Biochemist: How does the starting minibinder sit on its target, a DUF952 domain-containing protein from Tremellomycetes?

Target: MSQSPEYVYKVFPSASVDSRIEGKANRGHRFYFPQPIPASHEFFLCENDLQDGFVHMSTAEQVPGVLNRYFGDVPSVSILRIDYGRLSAFKRVTWDQASNGEKYPHLHGFLEGESVDSFKEIEKGQNPTWDASLKTISDWLK

Starting design: MRSRYELYRLAEELARRRAREEFPEDPDELAFEILIALNRFIRKHPEITVESLERAVRRIIREVKRLGPRRYIEELRREFRRRRFRY

Here is the predicted structure of the unmutated complex.
Amino acid sequence: MSQSPEYVYKVFPSASVDSRIEGKANRGHRFYFPQPIPASHEFFLCENDLQDGFVHMSTAEQVPGVLNRYFGDVPSVSILRIDYGRLSAFKRVTWDQASNGEKYPHLHGFLEGESVDSFKEIEKGQNPTWDASLKTISDWLK
Amino acid sequence: MRSRYELYRLAEELARRRAREEFPEDPDELAFEILIALNRFIRKHPEITVESLERAVRRIIREVKRLGPRRYIEELRREFRRRRFRY
Repeated sequence: MSQSPEYVYKVFPSASVDSRIEGKANRGHRFYFPQPIPASHEFFLCENDLQDGFVHMSTAEQVPGVLNRYFGDVPSVSILRIDYGRLSAFKRVTWDQASNGEKYPHLHGFLEGESVDSFKEIEKGQNPTWDASLKTISDWLK
Repeated sequence: MRSRYELYRLAEELARRRAREEFPEDPDELAFEILIALNRFIRKHPEITVESLERAVRRIIREVKRLGPRRYIEELRREFRRRRFRY
């Protein structure tokens, strides 16, 4: 039972929490995306992507829960808005049930710039959740 | 001496090159899965050298040749599907 949303979303944590590159991340370059993002740009696989064996993605409706449940201790995130039709035309995406019972889109291949519509960066700040920061991008996250 | 980031990039380049050699019509999925397998090796061997990484790639390629690329991918994914994931 496949889903076909217009967009799916990829969350990148601040580089300071990726143990593979912690030193390089402090220079601010690892998650800084060139503008415009080249179609051939290859996005770095996050630690949990490598551990689980796929690129984790979310629908717009799933992003707030993912941030609040799993990115609570991360100071900032970058969120890619990905054109699902362009992505799934050439790459295998499955919709798999996670531990909470919801189906999430999982990419079994490399994420590249040609699939990316745009991105936003938000900070959690001193808030107990991401809700306030998400409000600032609510029109984009649809 | 290579950083962990540089070893990861080398692993990705090796996976892509070998996937093109073994499955030239659609190498992207195989390259991705080889990189996943290489990352497991890198995590187990924090003092890895370029030479030991190249040996690991040759071992993975032998397994791909033994099973065929499609079966290799299916077996690797079956291993990961036994895990529970958050999202």

Structural biologist: Every structure and effect here is computed, and none is confirmed by experiment. Binder helix 2 sets Phe32 among target Leu45, Gly53 to Val55, and His108 to Phe110. Helix 1 lies against target Phe44 and Leu50, and helix 4 meets target Asp52 and His108. In the binder's terminal loop, Tyr87 reaches target His56, Val66, Tyr70 and Tyr104. This design is our initial reference.

Biochemist: What do R4Y, Y8L and R77V do together?

Structural biologist: Predicted affinity rises, and this candidate becomes the reference. In helix 4, Val77 rests against target Arg92, probably relieving repulsion between two arginines. In helix 1, Tyr4 gives up target Arg20, while Leu8 keeps target Leu50 and trades Phe44 for Ser19. No single substitution can take the credit.

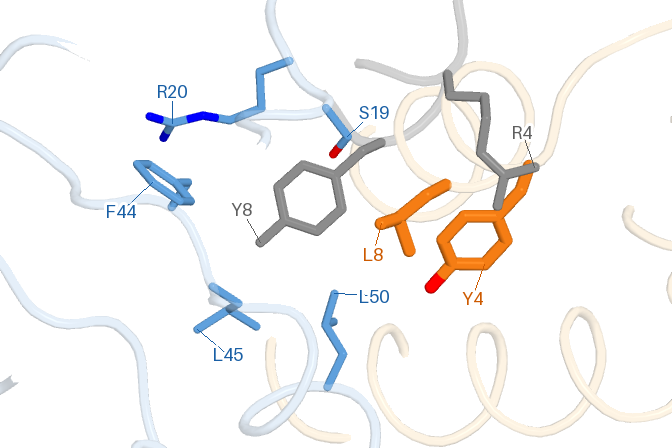
Y8L and R4Y near target Ser19, Arg20, Phe44 and Leu50, with old side chains gray, new ones orange and target residues blue. Each close-up shows one of several predicted models, with close polar atoms joined by dashes; some don't hold up in repeat predictions, and the text doesn't count them.

Biochemist: What about I36M, in helix 2?

Structural biologist: It is predicted to be tolerated, without a gain, so the reference stays. Isoleucine touches target Leu50 and Gly53, whereas methionine retains only Gly53. Another hydrophobic side chain of similar size apparently serves about as well.

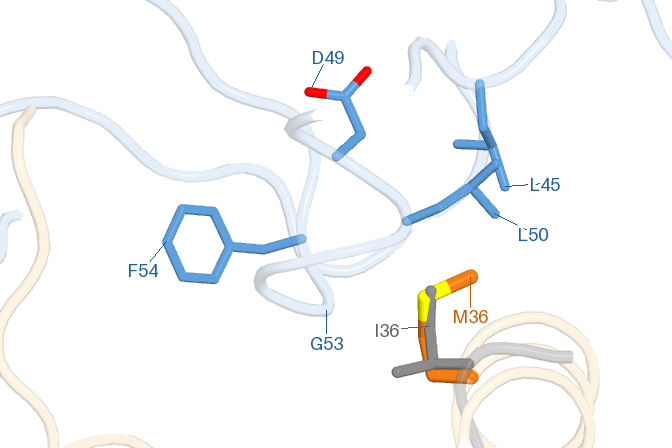
I36M beside target Leu50, Gly53 and Phe54.

Biochemist: And F85Q, in the terminal loop?

Structural biologist: Predicted affinity is essentially unchanged, and Phe85 stays. Glutamine still lies against target Phe54, exchanges Asp52 for His106, and preserves the backbone hydrogen bond to target Ser99. That bond needs no aromatic ring, which may explain the tolerance.

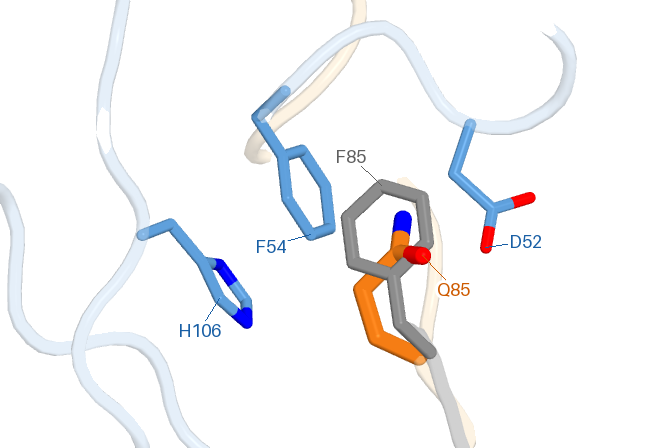
F85Q with target Asp52, Phe54 and His106.

Biochemist: How does a candidate with E29F, F32D and R40W fare?

Structural biologist: Predicted affinity falls sharply. No reliable placement emerges, so the new contacts are unknown. In the reference, binder Glu29 forms a salt bridge with target Arg92, and binder Phe32 fills a largely nonpolar site. Losing that bridge and burying a carboxylate could both be costly, though neither is separated from R40W.

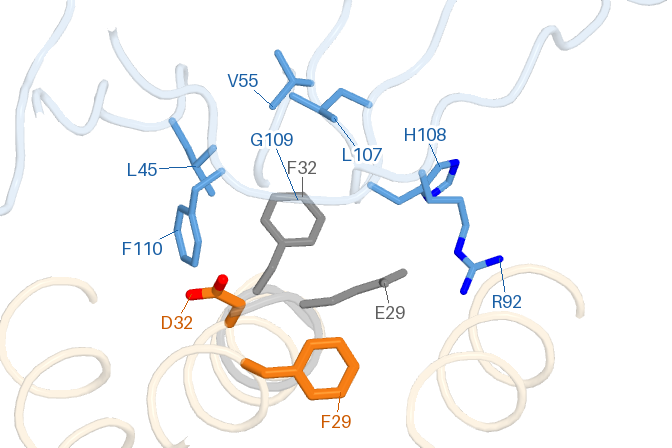
F32D and E29F laid onto the reference pose, near target Leu45, Arg92, His108 and Phe110.

Biochemist: What happens with L8H?

Structural biologist: It is predicted to be damaging. Binder Leu8 touches both Ser19 and Leu50 on the target, while histidine reaches only Leu50. The more polar ring is probably a poorer partner for that hydrophobic side chain.

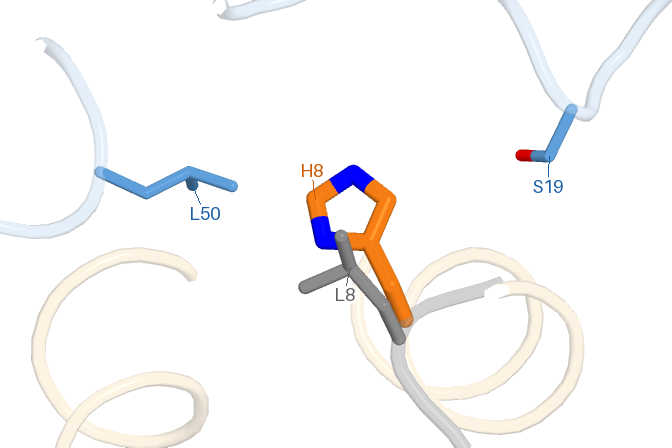
L8H beside target Ser19 and Leu50.

Biochemist: And Y87T, at the binder's C terminus?

Structural biologist: Predicted affinity decreases. Tyrosine nestles among target His56, Val66, Tyr70, Phe71 and Tyr104, hydrogen bonding to Asn48 and, through its backbone, to His106. Threonine merely grazes target Arg69, Tyr70 and Ser99. It seems too small to occupy this aromatic pocket.

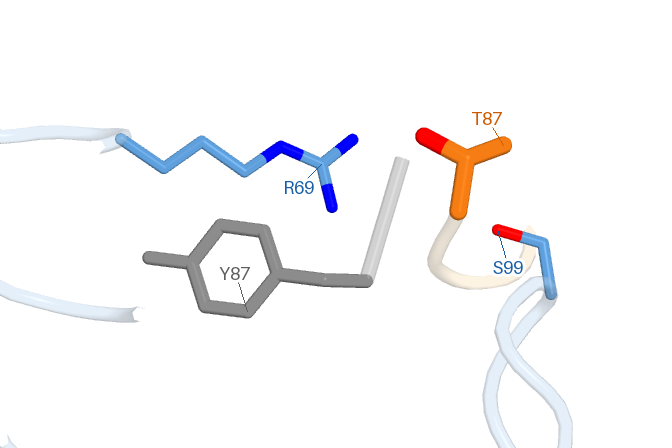
Y87T near target Arg69 and Ser99, with the old binder laid onto the new pose.

Biochemist: What comes of R9Y, F32I and Y87F?

Structural biologist: The combination is predicted to be severely damaging, and the binder shifts. Position 9 moves from target Ser19 and Arg20 to Phe44. Ile32 lacks phenylalanine's contacts with target Leu45, Phe54 and His108, and Phe87 finds no lasting partner. The missing tyrosine hydroxyl may matter, but this candidate does not isolate it.

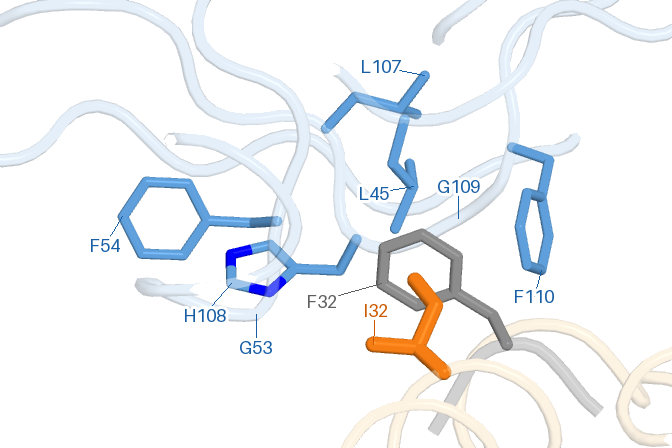
F32I among target Leu45, Gly53, Phe54, His108 and Phe110.

Biochemist: What does R40G do in helix 2?

Structural biologist: It is predicted to be advantageous, and this candidate becomes the reference. Neither arginine nor glycine makes a persistent target contact here. Farther away, binder Phe85 leaves target Asp52 and gains Asp96, Gln97 and Ala98. The local contacts do not explain the improvement, and glycine usually destabilizes a helix.

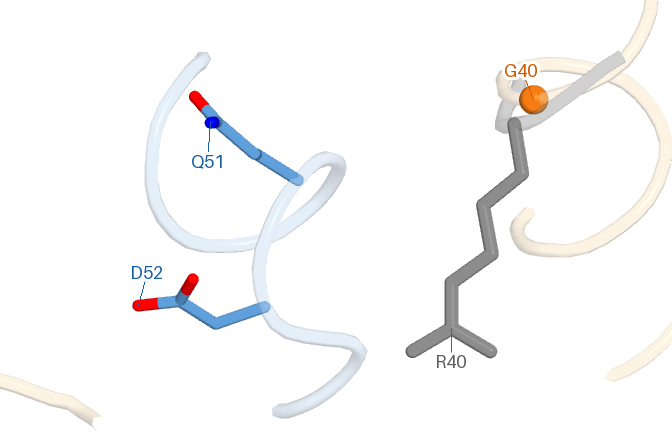
R40G with target Gln51 and Asp52.

Biochemist: How about R16K, L35Q and R86H?

Structural biologist: Predicted affinity falls steeply, and the pose changes. Lys16 loses arginine's salt bridge to target Glu42 and its contact with Phe110. Gln35 hydrogen bonds to the backbone of target His108 but gives up leucine's packing against Leu50 and Phe110. His86 preserves the contacts with target Tyr70, so the other two substitutions look likelier causes.

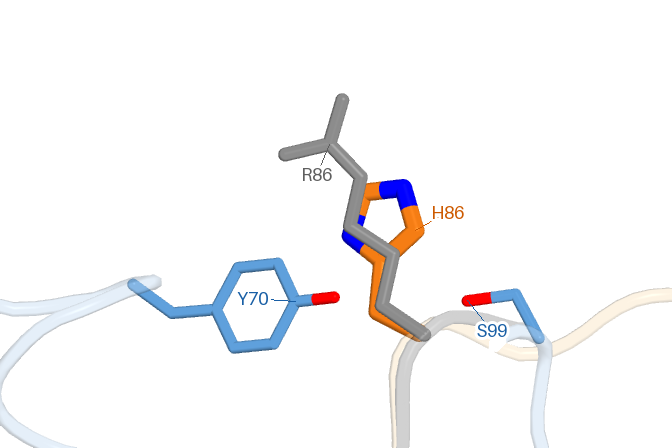
R86H near target Tyr70 and Ser99.

Biochemist: And I36R, F80W and R84K?

Structural biologist: Together they are predicted to be very damaging. Arg36 gains hydrogen bonds to target His108 and the Gly53 backbone but leaves Leu50. Trp80 keeps target Asp52 while losing Gly53, and Lys84 loses a faint contact with target Ser99. Larger side chains may fit poorly around target Gly53, though the blame cannot be divided.

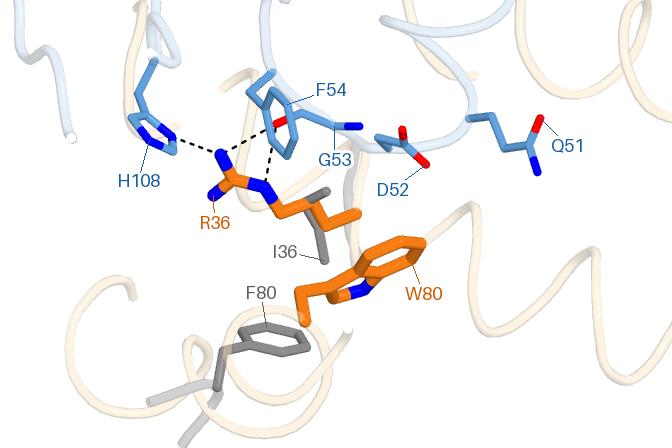
I36R and F80W near target Asp52, Gly53 and His108, with the old binder laid onto the new pose.

Biochemist: What follows from the charge reversal D28K?

Structural biologist: Predicted affinity holds about level, so Asp28 stays. Aspartate sits near the like charges of target Glu42 and Glu112, and lysine forms salt bridges with both. Water may compete for those charges enough to limit the benefit, and binder Leu8 also loses target Ser19.

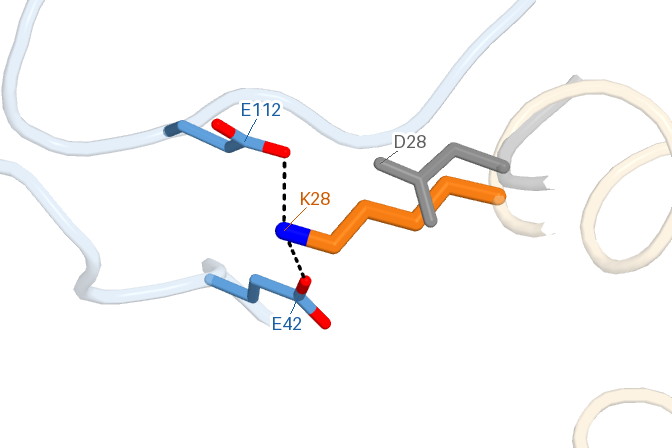
D28K with target Glu42 and Glu112.

Biochemist: And the reversal R86D, in the terminal loop?

Structural biologist: Here predicted affinity falls. Aspartate keeps the backbone hydrogen bond to target Tyr70, adding a salt bridge to Arg69 and hydrogen bonds to Ser99. However, binder Val77 loses target Arg92 and His108, and binder Phe80 loses target Gly53. The loop's gains may come at the expense of helix 4.

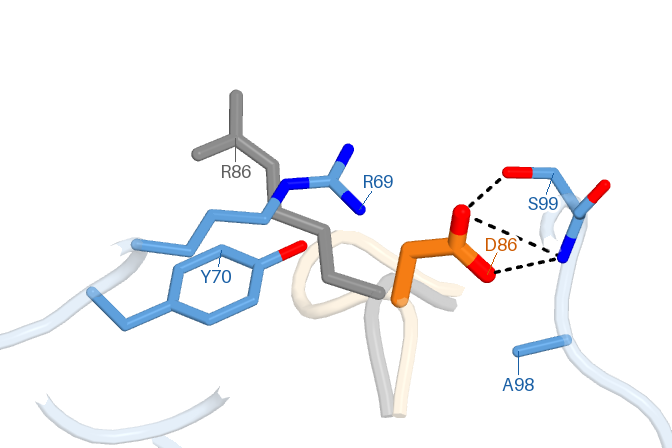
R86D among target Arg69, Tyr70, Ala98 and Ser99.

Biochemist: What is the effect of F32G, E74R and V77A?

Structural biologist: Predicted affinity decreases greatly, and the binder cannot be placed with confidence. Glycine removes the ring that sits between target Leu45 and Phe110, and alanine shortens a side chain touching target Arg92 and His108. Binder Arg74 could also repel target Arg92. Any of these might contribute.

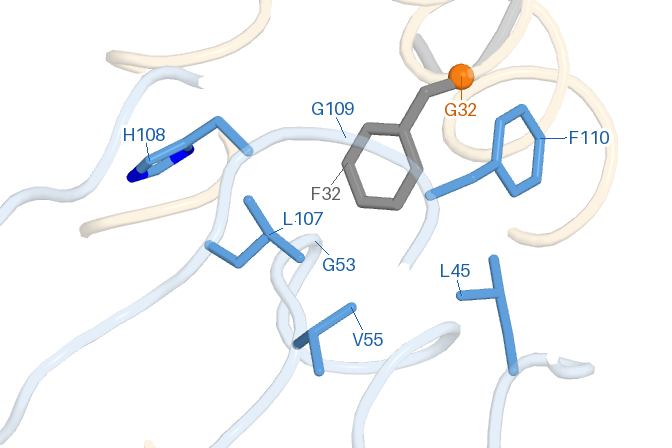
F32G laid onto the reference pose, among target Leu45, Val55, His108 and Phe110.

Biochemist: What about L8H combined with R9K and R84K?

Structural biologist: This candidate is predicted to be damaging. His8 keeps target Leu50 but exchanges Ser19 for Phe44. Lys9 loses target Arg20, and Lys84 no longer brushes target Ser99. Since L8H alone is unfavorable in the earlier reference, the lysines need not be responsible.

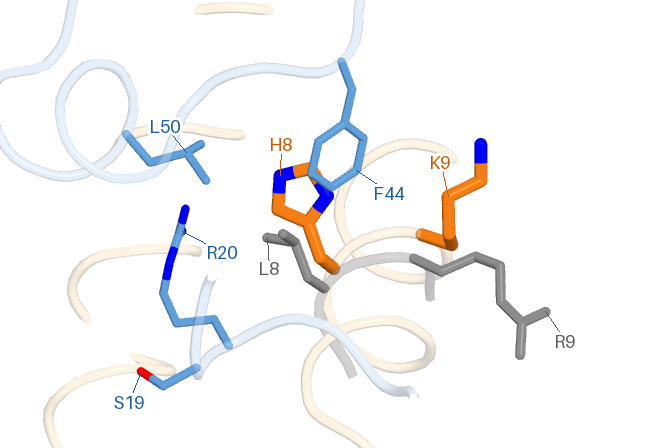
L8H and R9K near target Ser19, Arg20, Phe44 and Leu50.

Biochemist: How do F32W, R86K and Y87N fare?

Structural biologist: Predicted affinity falls a long way. Trp32 retains most of phenylalanine's partners, losing target Leu45 and adding a hydrogen bond to the Gly53 backbone. Lys86 and Asn87, however, both let go of the target, including Tyr70. Release of the loop is a plausible cause, leaving tryptophan's own effect unknown.

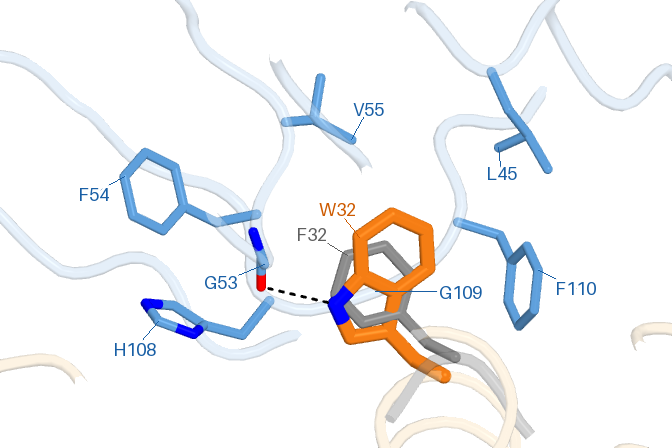
F32W among target Leu45, Gly53, Phe54, His108 and Phe110.

Biochemist: And Y5W, in helix 1?

Structural biologist: That substitution is predicted to be damaging. Tyrosine lies against target Val17, Ser19 and Glu22, whereas tryptophan meets target Glu47 instead. Binder Phe85 also loses target Gln97 and Ala98. The larger ring may not fit where tyrosine does.

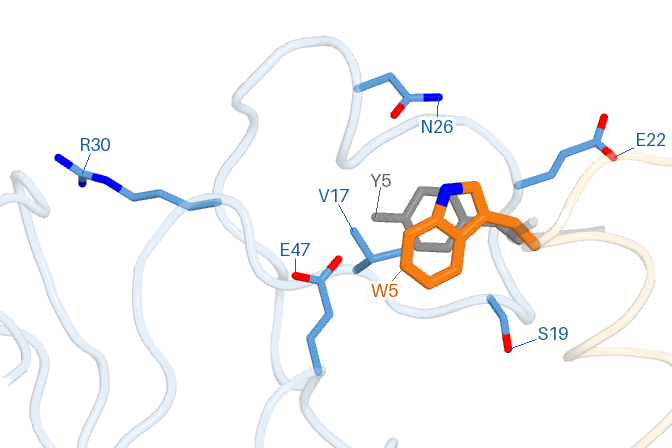
Y5W with target Val17, Ser19, Glu22 and Glu47.

Biochemist: What do Y4F, E12Y and R81K do?

Structural biologist: Predicted affinity decreases sharply. Position 4 still only grazes target Leu50. Tyr12 replaces a like-charge pairing with a hydrogen bond to target Glu42 and touches Phe110, which binder Arg16 now leaves. Lys81 loses arginine's salt bridge to target Asp96 and its packing against Thr94. These losses may outweigh the gains, but no substitution is isolated.

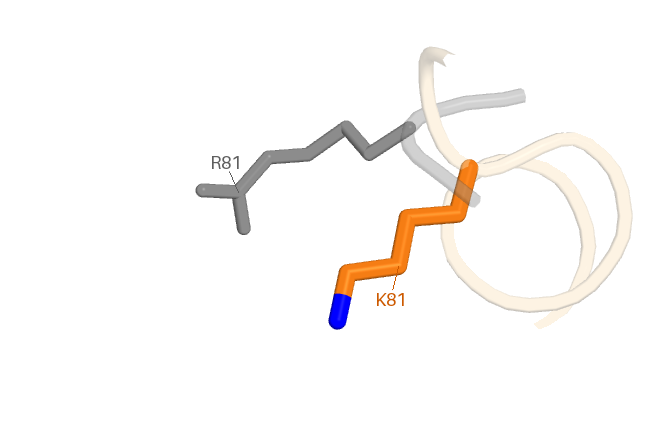
R81K with the old binder laid onto the new pose and no target residue close enough to draw.

Biochemist: Which design is best overall?

Structural biologist: The reference carrying R4Y, Y8L, R40G and R77V. Its predicted affinity exceeds that of the start, and its interface is modelled with confidence.

Final design: MRSYYELLRLAEELARRRAREEFPEDPDELAFEILIALNGFIRKHPEITVESLERAVRRIIREVKRLGPRRYIEELVREFRRRRFRY

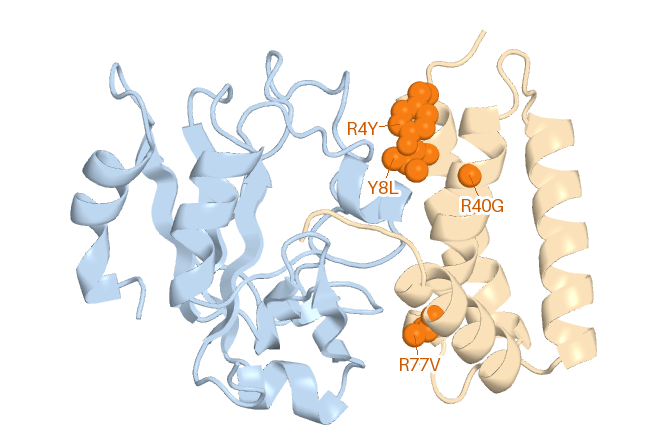
The final complex, with the target pale blue, the binder pale orange and side chains that differ from the start as orange spheres.

Biochemist: So what does this target want from a binder?

Structural biologist: The predictions favor two aromatic anchors: binder Phe32 between target Leu45, Phe54 and Phe110, and binder Tyr87 in the pocket around target His56 and Tyr70. Tyr87 has support from a single substitution, while the case for Phe32 rests on its contacts and on combined changes.

Around these, they favor binder Tyr5 against target Val17, and hydrophobic side chains at binder positions 8, 35 and 36 around target Leu50. The best design also places Val77 beside target Arg92 and Phe80 against target Gly53, with binder Arg16 and Arg81 bridging to target Glu42 and Asp96, although none of these four is tested alone. Binder positions 28 and 85 allow some change, position 36 accepts methionine, and Gly40 helps for unclear reasons.

The predictions argue against shrinking the anchors, putting polar groups into the hydrophobic contacts, or enlarging binder Tyr5 to tryptophan. Nor do they reward a new salt bridge when packing is lost elsewhere.